Mutating a nanobody against acetolactate synthase

The target is acetolactate synthase from Rhodobacterales.

Target sequence: MRGWGCAFAVLSLVSTHVVAEASLPVPSGQPIYLDNVLLDENPGELWLRFRFVAPNIGQTVGRVGYDVSAVDMDHLCKTLAVPYVAQRELMPARVVISLSDTAVAFGESAPGVTQFFEAYRLENADCIWEEF

Starting nanobody, numbered sequentially along the chain: QVQLVESGGGLVQPGGSLRLSCAASGSISDFLVVGWYRQAPGEQRESVASMFFVDIISYADSVKGRFTISRDNAKNTVALQMNSLKPEDTAVYYCHALTPGSSGTEDYWGQGTQVTVSS

In silico complex, binder last:
């Protein structure tokens, strides 16, 4: 019964990915939590992806729909992304704001999860909506 | 890699005040979120105060009006002013920060500082 293992359990049991628990203020008043921010570098261009959990979004009665949420996403871009980019002196080609009703890893399929998102170009401290 | 070091904890009477400080080894201007969590024995760690991005601040309901978070980018510190302290504020207080990365947001924790509110 021997010789398995250098179980070098580096258990940093501090959570590797803690979402801040406080809700961010948005015009609709719906709860929105920061989930993840990616500095998504492509050759020659930087995309900033601000990902949030908004547990109340959806397409059925009593849920916060896309039209209301789009106003909230514009607000998040203008009040969070623009000042942050300026403070960091970043030059992103695009900013993407996304909401999902539960946390979803970037790039993974998430059937049954409602996701809304908008892409922006930053110009003169403002968010200019861009079609996908 | 960011290191966070808390200071300013201690023993205080009910109704008293303490000021916690968090010194960062990296630039705090890079943080998406910086804030304070606390954990009492046998309880889950809970958010106390958070500063999102440049200046969006949120507090736990139990501390609103008594606690104030602030930061000083020049000194590279984040502070928590705690007034009107109550026995239920007794906990280990942790500084916490989030930074963006190419693989996603990274989080950093301090080692914690004990706050004890007791007569």
């Amino acid at each position: 019964m021997r010789g398995w293992g250098c179980a070098f359990a580096v258990l940093s049991l501090v959570s590797t990915h803690v979402v801040a628990e406080a809700s961010l203020p948005v015009p609709s008043g719906q709860p929105i939590y920061l989930d993840n921010v990616l500095l998504d570098e492509n050759p020659g261009e930087l995309w900033l992806r601000f990902r949030f959990v908004a547990p109340n979004i959806g397409q059925t009665v009593g849920r916060v729909g896309y039209d209301v949420s789009a106003v909230d996403m514009d607000h998040l871009c203008k009040t969070l992304a623009v000042p942050y980019v300026a403070q960091r002196e970043l030059m992103p080609a695009r900013v993407v704001i996304s909401l999902s009703d539960t946390a979803v890893a970037f790039g993974e399929s998430a059937p049954g999860v409602t996701q809304f998102f908008e892409a922006y170009r930053l110009e003169n401290a403002d968010c200019i909506w861009e079609e996908f | 890699q960011v290191q966070l070091v808390e200071s300013g904890g201690g023993l205080v009477q009910p109704g008293g005040s303490l000021r916690l400080s968090c010194a960062a080894s990296g630039s705090i201007s890079d943080f998406l979120v910086v804030g304070w969590y606390r954990q009492a024995p046998g309880e889950q760690r809970e958010s106390v105060a958070s500063m999102f991005f440049v200046d969006i601040i949120s507090y736990a309901d139990s501390v609103k009006g008594r606690f104030t978070i602030s930061r000083d980018n020049a000194k590279n510190t984040v502070a928590l002013q705690m007034n009107s302290l109550k026995p239920e504020d007794t906990a280990v207080y942790y500084c916490h920060a989030l930074t963006p990365g190419s693989s996603g947001t990274e989080d950093y924790w301090g080692q914690g500082t004990q706050v004890t509110v007791s007569s």

All structures and outcomes here are computed, and none has been tested experimentally.

When S29G+F31L+T105V+D107E is modeled, the complex is destabilized relative to the starting design, the first baseline. Binder Val105 lacks the threonine hydroxyl and loses hydrogen bonds to target Asn36 and Val37, though it gains a backbone bond to Asp35. The pose shifts, and binder Asp30 loses its salt bridge to target Arg88. These polar losses may outweigh new packing on target Val18.

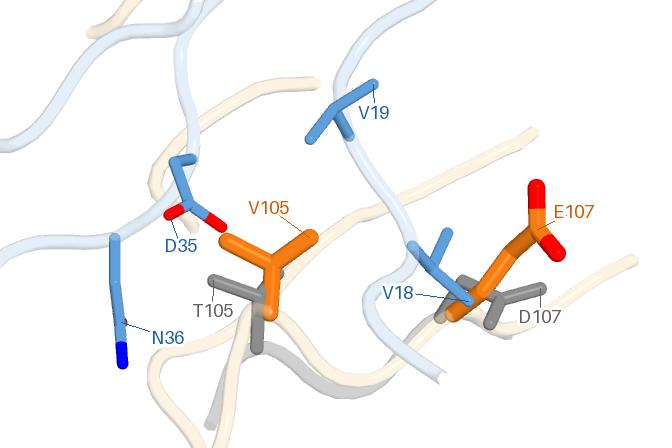
T105V and D107E near target Val18, Asp35 and Asn36, with the old binder overlaid on the new pose (old side chains gray, new orange, target blue). Here and below, any dashes link polar atoms that lie close in one sampled model; some don't hold up in repeat predictions, and the text doesn't count them.

Mutant I57T has enhanced predicted binding and becomes the baseline. Neither isoleucine nor threonine at this CDR2 position makes steady target contact, so the effect is presumably indirect. Nearby, binder Phe53 trades target Leu34 and Phe50 for Pro83, and binder Ser58 gains packing on target Ala22.

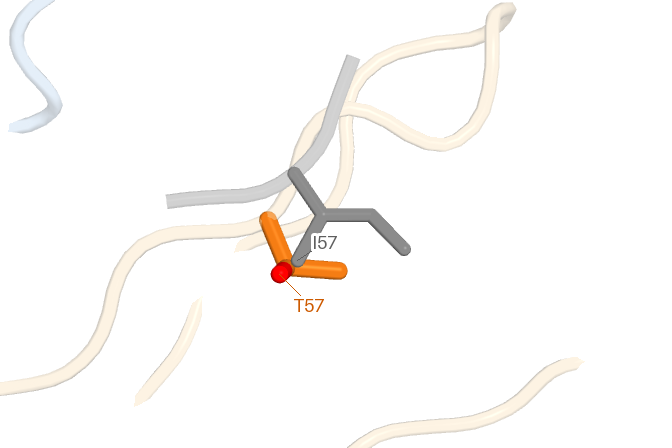
I57T, with no target residue close enough to draw.

According to the structural model, F52Y+G104M greatly decreases binding. Binder Tyr52 packs on target Leu24 and Leu34 just as phenylalanine does, while Met104 in CDR3 only grazes target Asn36. The pose shifts and binder Asp30 loses its hold on target Tyr84 and Arg88, a likely cost.

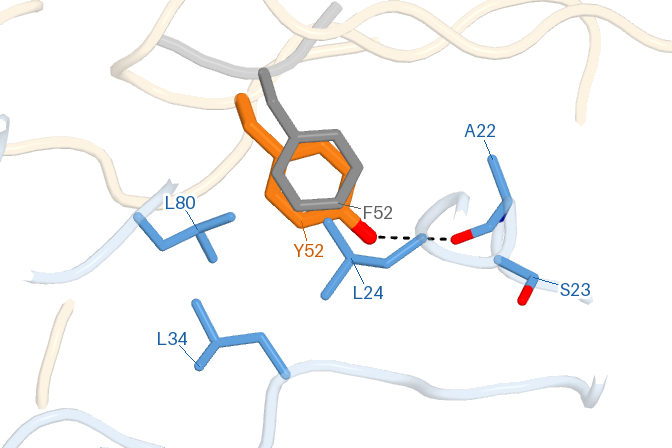
F52Y near target Ala22, Leu24 and Leu34.

The next variant modeled is F52Y+P100L, and it appears to impair binding severely. In the baseline, binder Pro100 rests on target Val37, Leu39 and Tyr84. Replacing proline may loosen CDR3, but the variant has no reliable pose from which to judge.

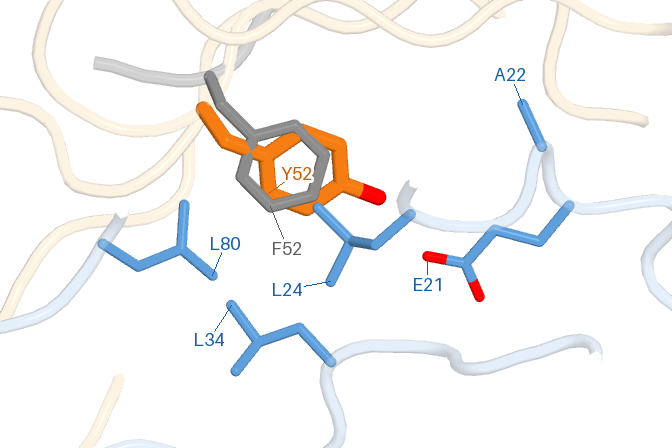
F52Y near target Glu21, Leu24 and Leu34.

When F52Y is modeled alone, the complex is destabilized. The ring keeps its packing on target Leu24 and Leu34, but the added hydroxyl finds no target partner, plausibly a penalty in these nonpolar surroundings. Binder Pro100 also loses contact with target Val37.

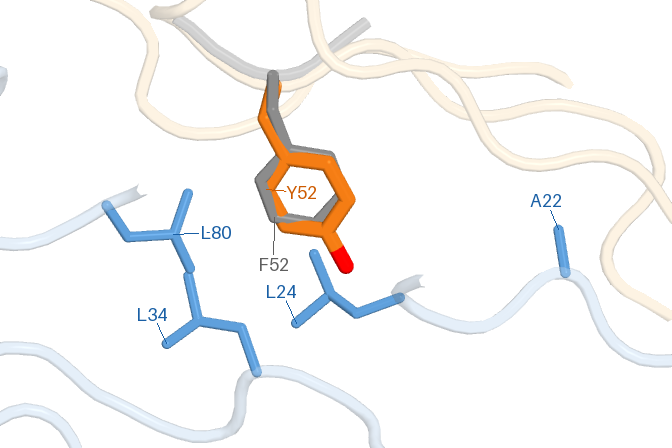
F52Y beside target Leu24, Leu34 and Leu80.

Mutant T99I+G104M shows diminished binding in the prediction. Binder position 99 makes no steady contact before or after, and Met104 only brushes target Leu38. The added hydrophobic bulk thus finds little to cover, while the shifted pose rearranges CDR2 packing, separating binder Ile56 from target Pro25.

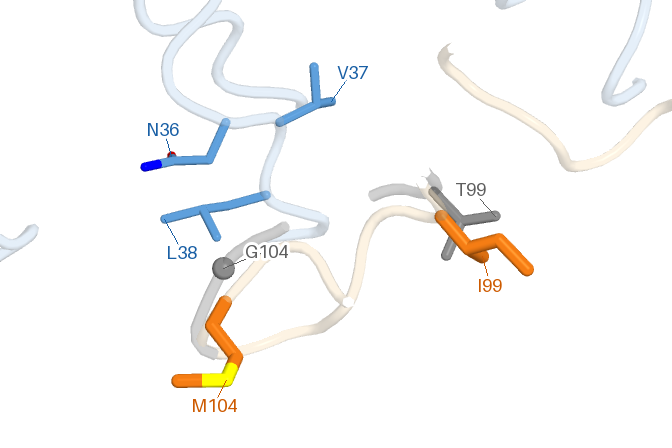
G104M and T99I near target Asn36, Val37 and Leu38.

According to the structural model, F52Y+T99I+P100L+G104M greatly increases binding, and it becomes the baseline. Binder Tyr52 now hydrogen-bonds to the backbone of target Ala22 and Leu34 and adds packing on Ala20 and Ala22. Binder Leu100 keeps proline's contacts and adds a backbone hydrogen bond to target Arg88, Met104 settles on target Leu38, and Ile99 still has no steady partner. The binder's Asp30 salt bridge is lost. Every subset tried scores below the previous baseline, so the mutations seem to cooperate, perhaps by reshaping CDR3 so that the tyrosine can seat.

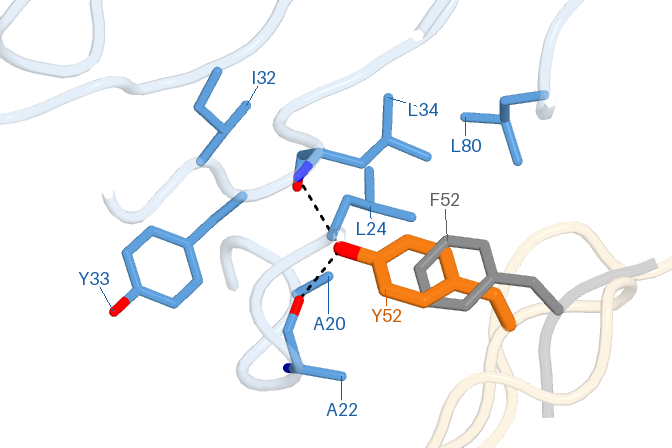
F52Y among target Ala20, Ala22, Leu24 and Leu34.

Modeled next is L32P+F53M+G101Y+T105S, which appears to impair binding severely. No dependable pose emerges. In the baseline, binder Leu32 covers target Leu34, Val37 and Tyr84, Phe53 lies on target Pro83 and Tyr84, and Thr105 bonds to target Val37. Disturbing these together may be too much, but no single mutation can be blamed.

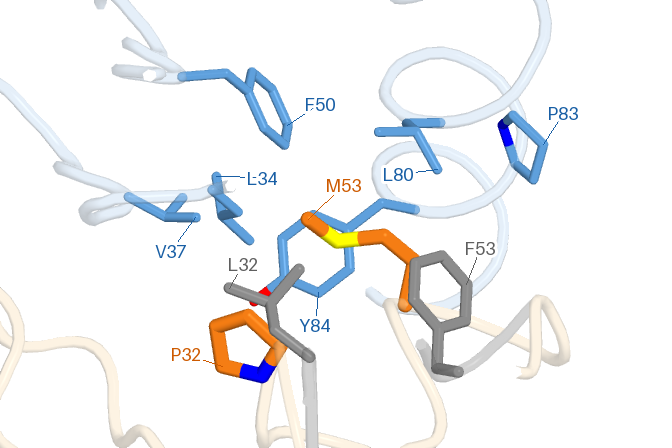
F53M and L32P near target Leu34, Val37, Pro83 and Tyr84.

When Y52W+D107I is modeled, the complex is strongly destabilized. Binder Trp52 reaches target Leu80 and bonds to the Ser23 backbone, but forfeits both tyrosine hydrogen bonds. In CDR3, Asp107 bonds to target His17 and the Val18 backbone, whereas nonpolar Ile107 makes no steady contact. Either loss could contribute.

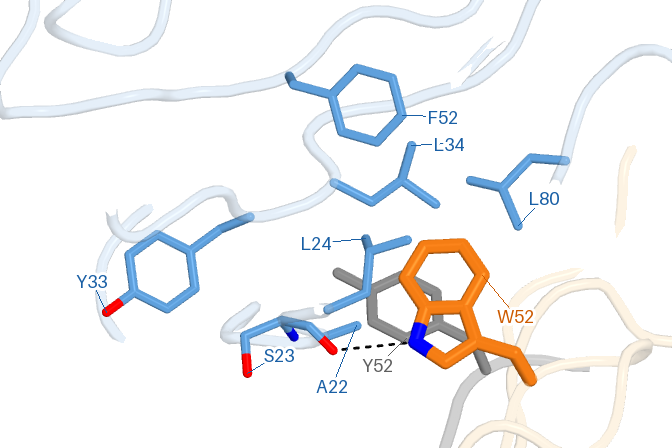
Y52W near target Ala22, Ser23, Leu24, Leu34 and Leu80.

Mutant S58E has sharply diminished predicted binding. Binder Glu58 packs on target Ala22 as serine does, but the pose shifts and binder Leu32 leaves target Leu34. A long acidic side chain may sit poorly near target Glu21, though the contacts do not establish this. Regaining the salt bridge from binder Asp30 to target Arg88 does not compensate.

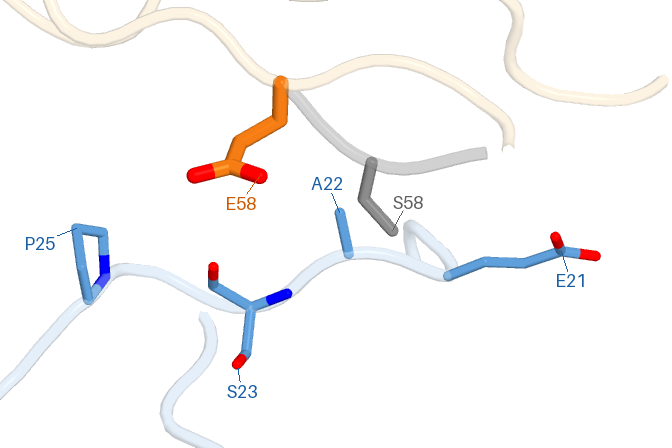
S58E near target Glu21, Ala22 and Ser23.

According to the structural model, S29Q+F53W+H96M+S102F decreases binding. Binder Trp53 gains target Phe50 and Leu80, bonding to the latter's backbone, but leaves Pro83. Meanwhile binder Gln29 loses serine's hydrogen bond to target Gln87, Met96 retains little of histidine's packing on target Val18, and Phe102 only skims target Leu39. The scattered losses may mask any benefit from the larger ring.

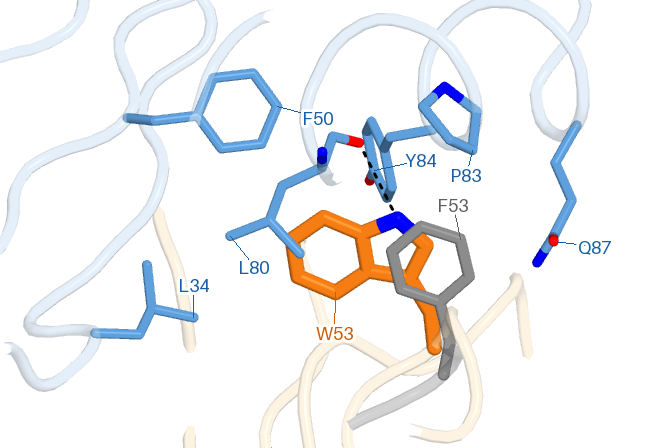
F53W among target Phe50, Leu80, Pro83 and Tyr84.

What is modeled in this case is Y52T, and it appears to impair binding. Binder Thr52 keeps a hydroxyl but only grazes target Ala22 and Leu24, losing the ring's packing and both hydrogen bonds. The site seems to need the reach and surface of an aromatic side chain.

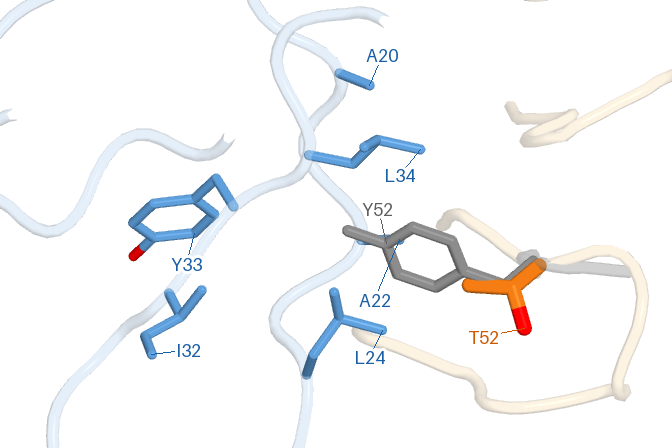
Y52T near target Ala20, Ala22, Leu24 and Leu34.

When L98K+M104G is modeled, the complex is strongly destabilized. Binder Lys98 gives up leucine's packing on target Leu34 and forms no salt bridge with nearby Glu21 or Asp35. Binder Gly104 has no side chain to lay on target Leu38. The pose shifts, plausibly because CDR3 loses two hydrophobic supports.

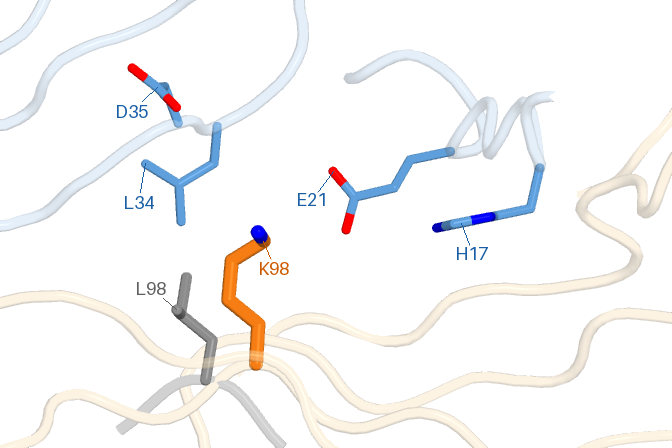
L98K near target Glu21, Leu34 and Asp35.

Mutant D30T+Y52G+F53V+L100F shows greatly diminished predicted binding and no trustworthy pose. The binder loses both CDR2 rings at positions 52 and 53, along with the Asp30 side chain against target Arg88, while a bulkier residue replaces Leu100 beside target Val37, Leu39 and Tyr84. Their separate effects cannot be resolved.

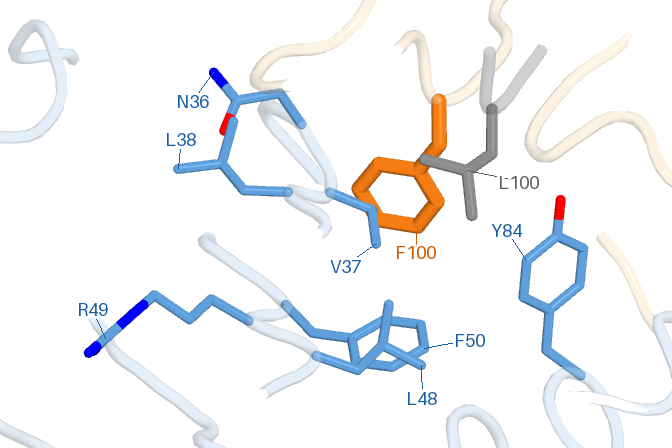
L100F near target Val37, Leu38 and Tyr84, with the variant overlaid on the baseline pose.

According to the structural model, S58P+S103D increases binding, and it becomes the baseline. Binder Pro58 packs on target Ser23 as well as Ala22. In the shifted pose, framework residues join in: binder Glu46 packs on target Glu21, and Ser47 makes backbone hydrogen bonds with target Glu21 and Ala22. Binder Asp103 keeps its backbone bond to target Leu39 but brings a like charge near Glu41, and Tyr52 no longer makes its hydrogen bonds. The broader contact may explain the gain, though neither mutation is tested alone.

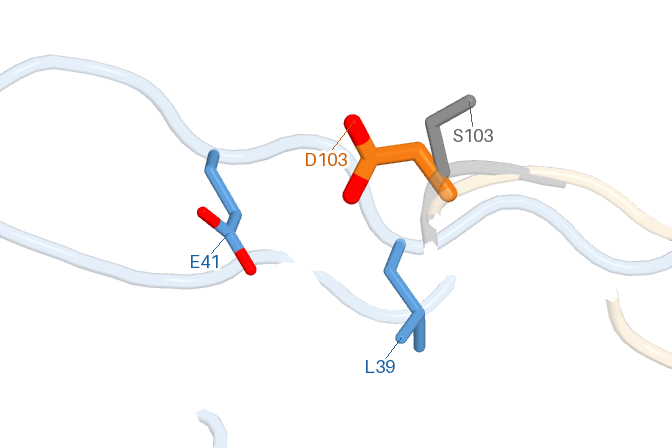
S103D near target Leu39 and Glu41.

The variant L32D+I56Y+Y59W+T105N is modeled next and appears to impair binding severely, with no credible pose. Binder Asp32 would put a charge where leucine meets target Leu34, Val37 and Tyr84, a plausible cause. However, the binder's Ile56 on target Pro25 and Thr105 on target Val37 change at the same time.

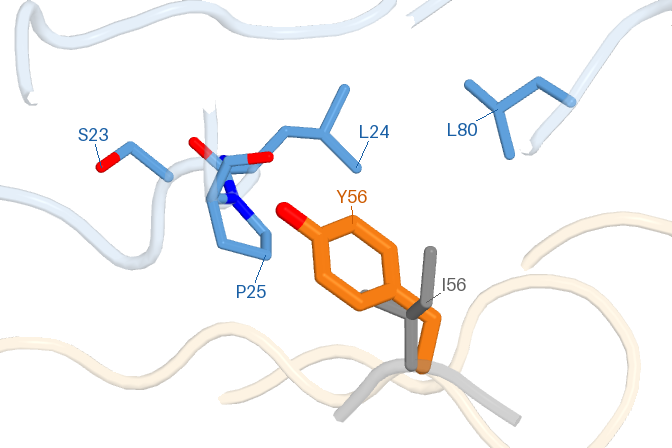
I56Y near target Leu24, Pro25 and Leu80, with the variant overlaid on the baseline pose.

When Y52F+P58N is modeled, the complex is strongly destabilized. Binder Phe52 trades target Leu34 for Ala22, and Asn58 replaces proline's packing with a hydrogen bond to the target Ser23 backbone. The pose shifts and binder Glu46 and Ser47 release target Glu21 and Ala22, suggesting that these framework contacts matter.

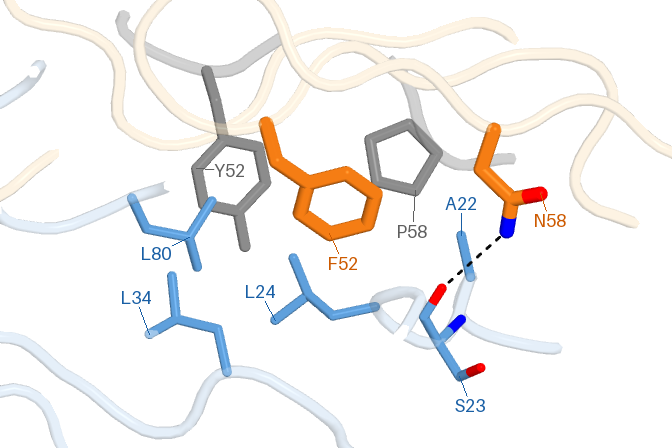
Y52F and P58N near target Ala22, Ser23, Leu24 and Leu34.

The best design carries F52Y+I57T+S58P+T99I+P100L+S103D+G104M. It is predicted to bind far better than the start, with a confidently modeled interface.

Final sequence: QVQLVESGGGLVQPGGSLRLSCAASGSISDFLVVGWYRQAPGEQRESVASMYFVDITPYADSVKGRFTISRDNAKNTVALQMNSLKPEDTAVYYCHALILGSDMTEDYWGQGTQVTVSS

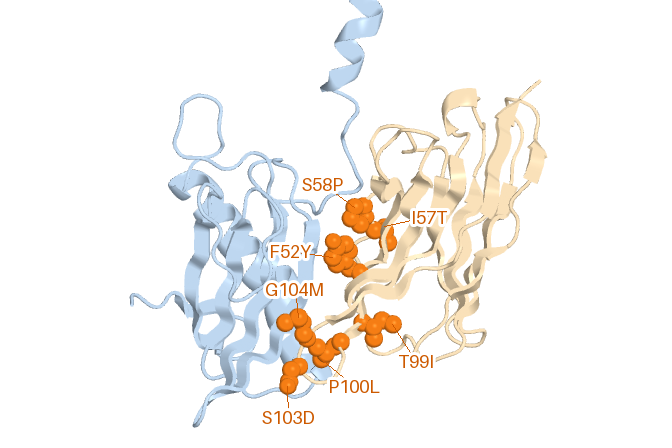
The whole final complex, with the target pale blue, the binder pale orange and mutated side chains as orange spheres.

The predictions favor hydrophobic coverage of the target's strand and helix residues. Binder Leu32 and Leu98 meet target Leu34, Leu100 meets Leu39, and Met104 meets Leu38. Aromatic rings suit binder position 52, against target Leu24 and Leu34, and position 53, against Leu80, Pro83 and Tyr84. Tyrosine at 52 is favored only together with the CDR3 mutations.

Around this core, the models favor backbone pairing of binder positions 103 and 105 with target Leu39 and Val37, and compact residues at 57 and 58, with Pro58 and the nearby framework against the target's Glu21 to Ser23 loop. Binder Asp30 forms a salt bridge with target Arg88 in the final design, but that bridge alone does not predict improvement. The predictions disfavor glutamate at binder position 58 and a small residue at 52. On the weaker evidence of combined mutations, they also disfavor charges at 32 or 98 and removing the side chain at 104.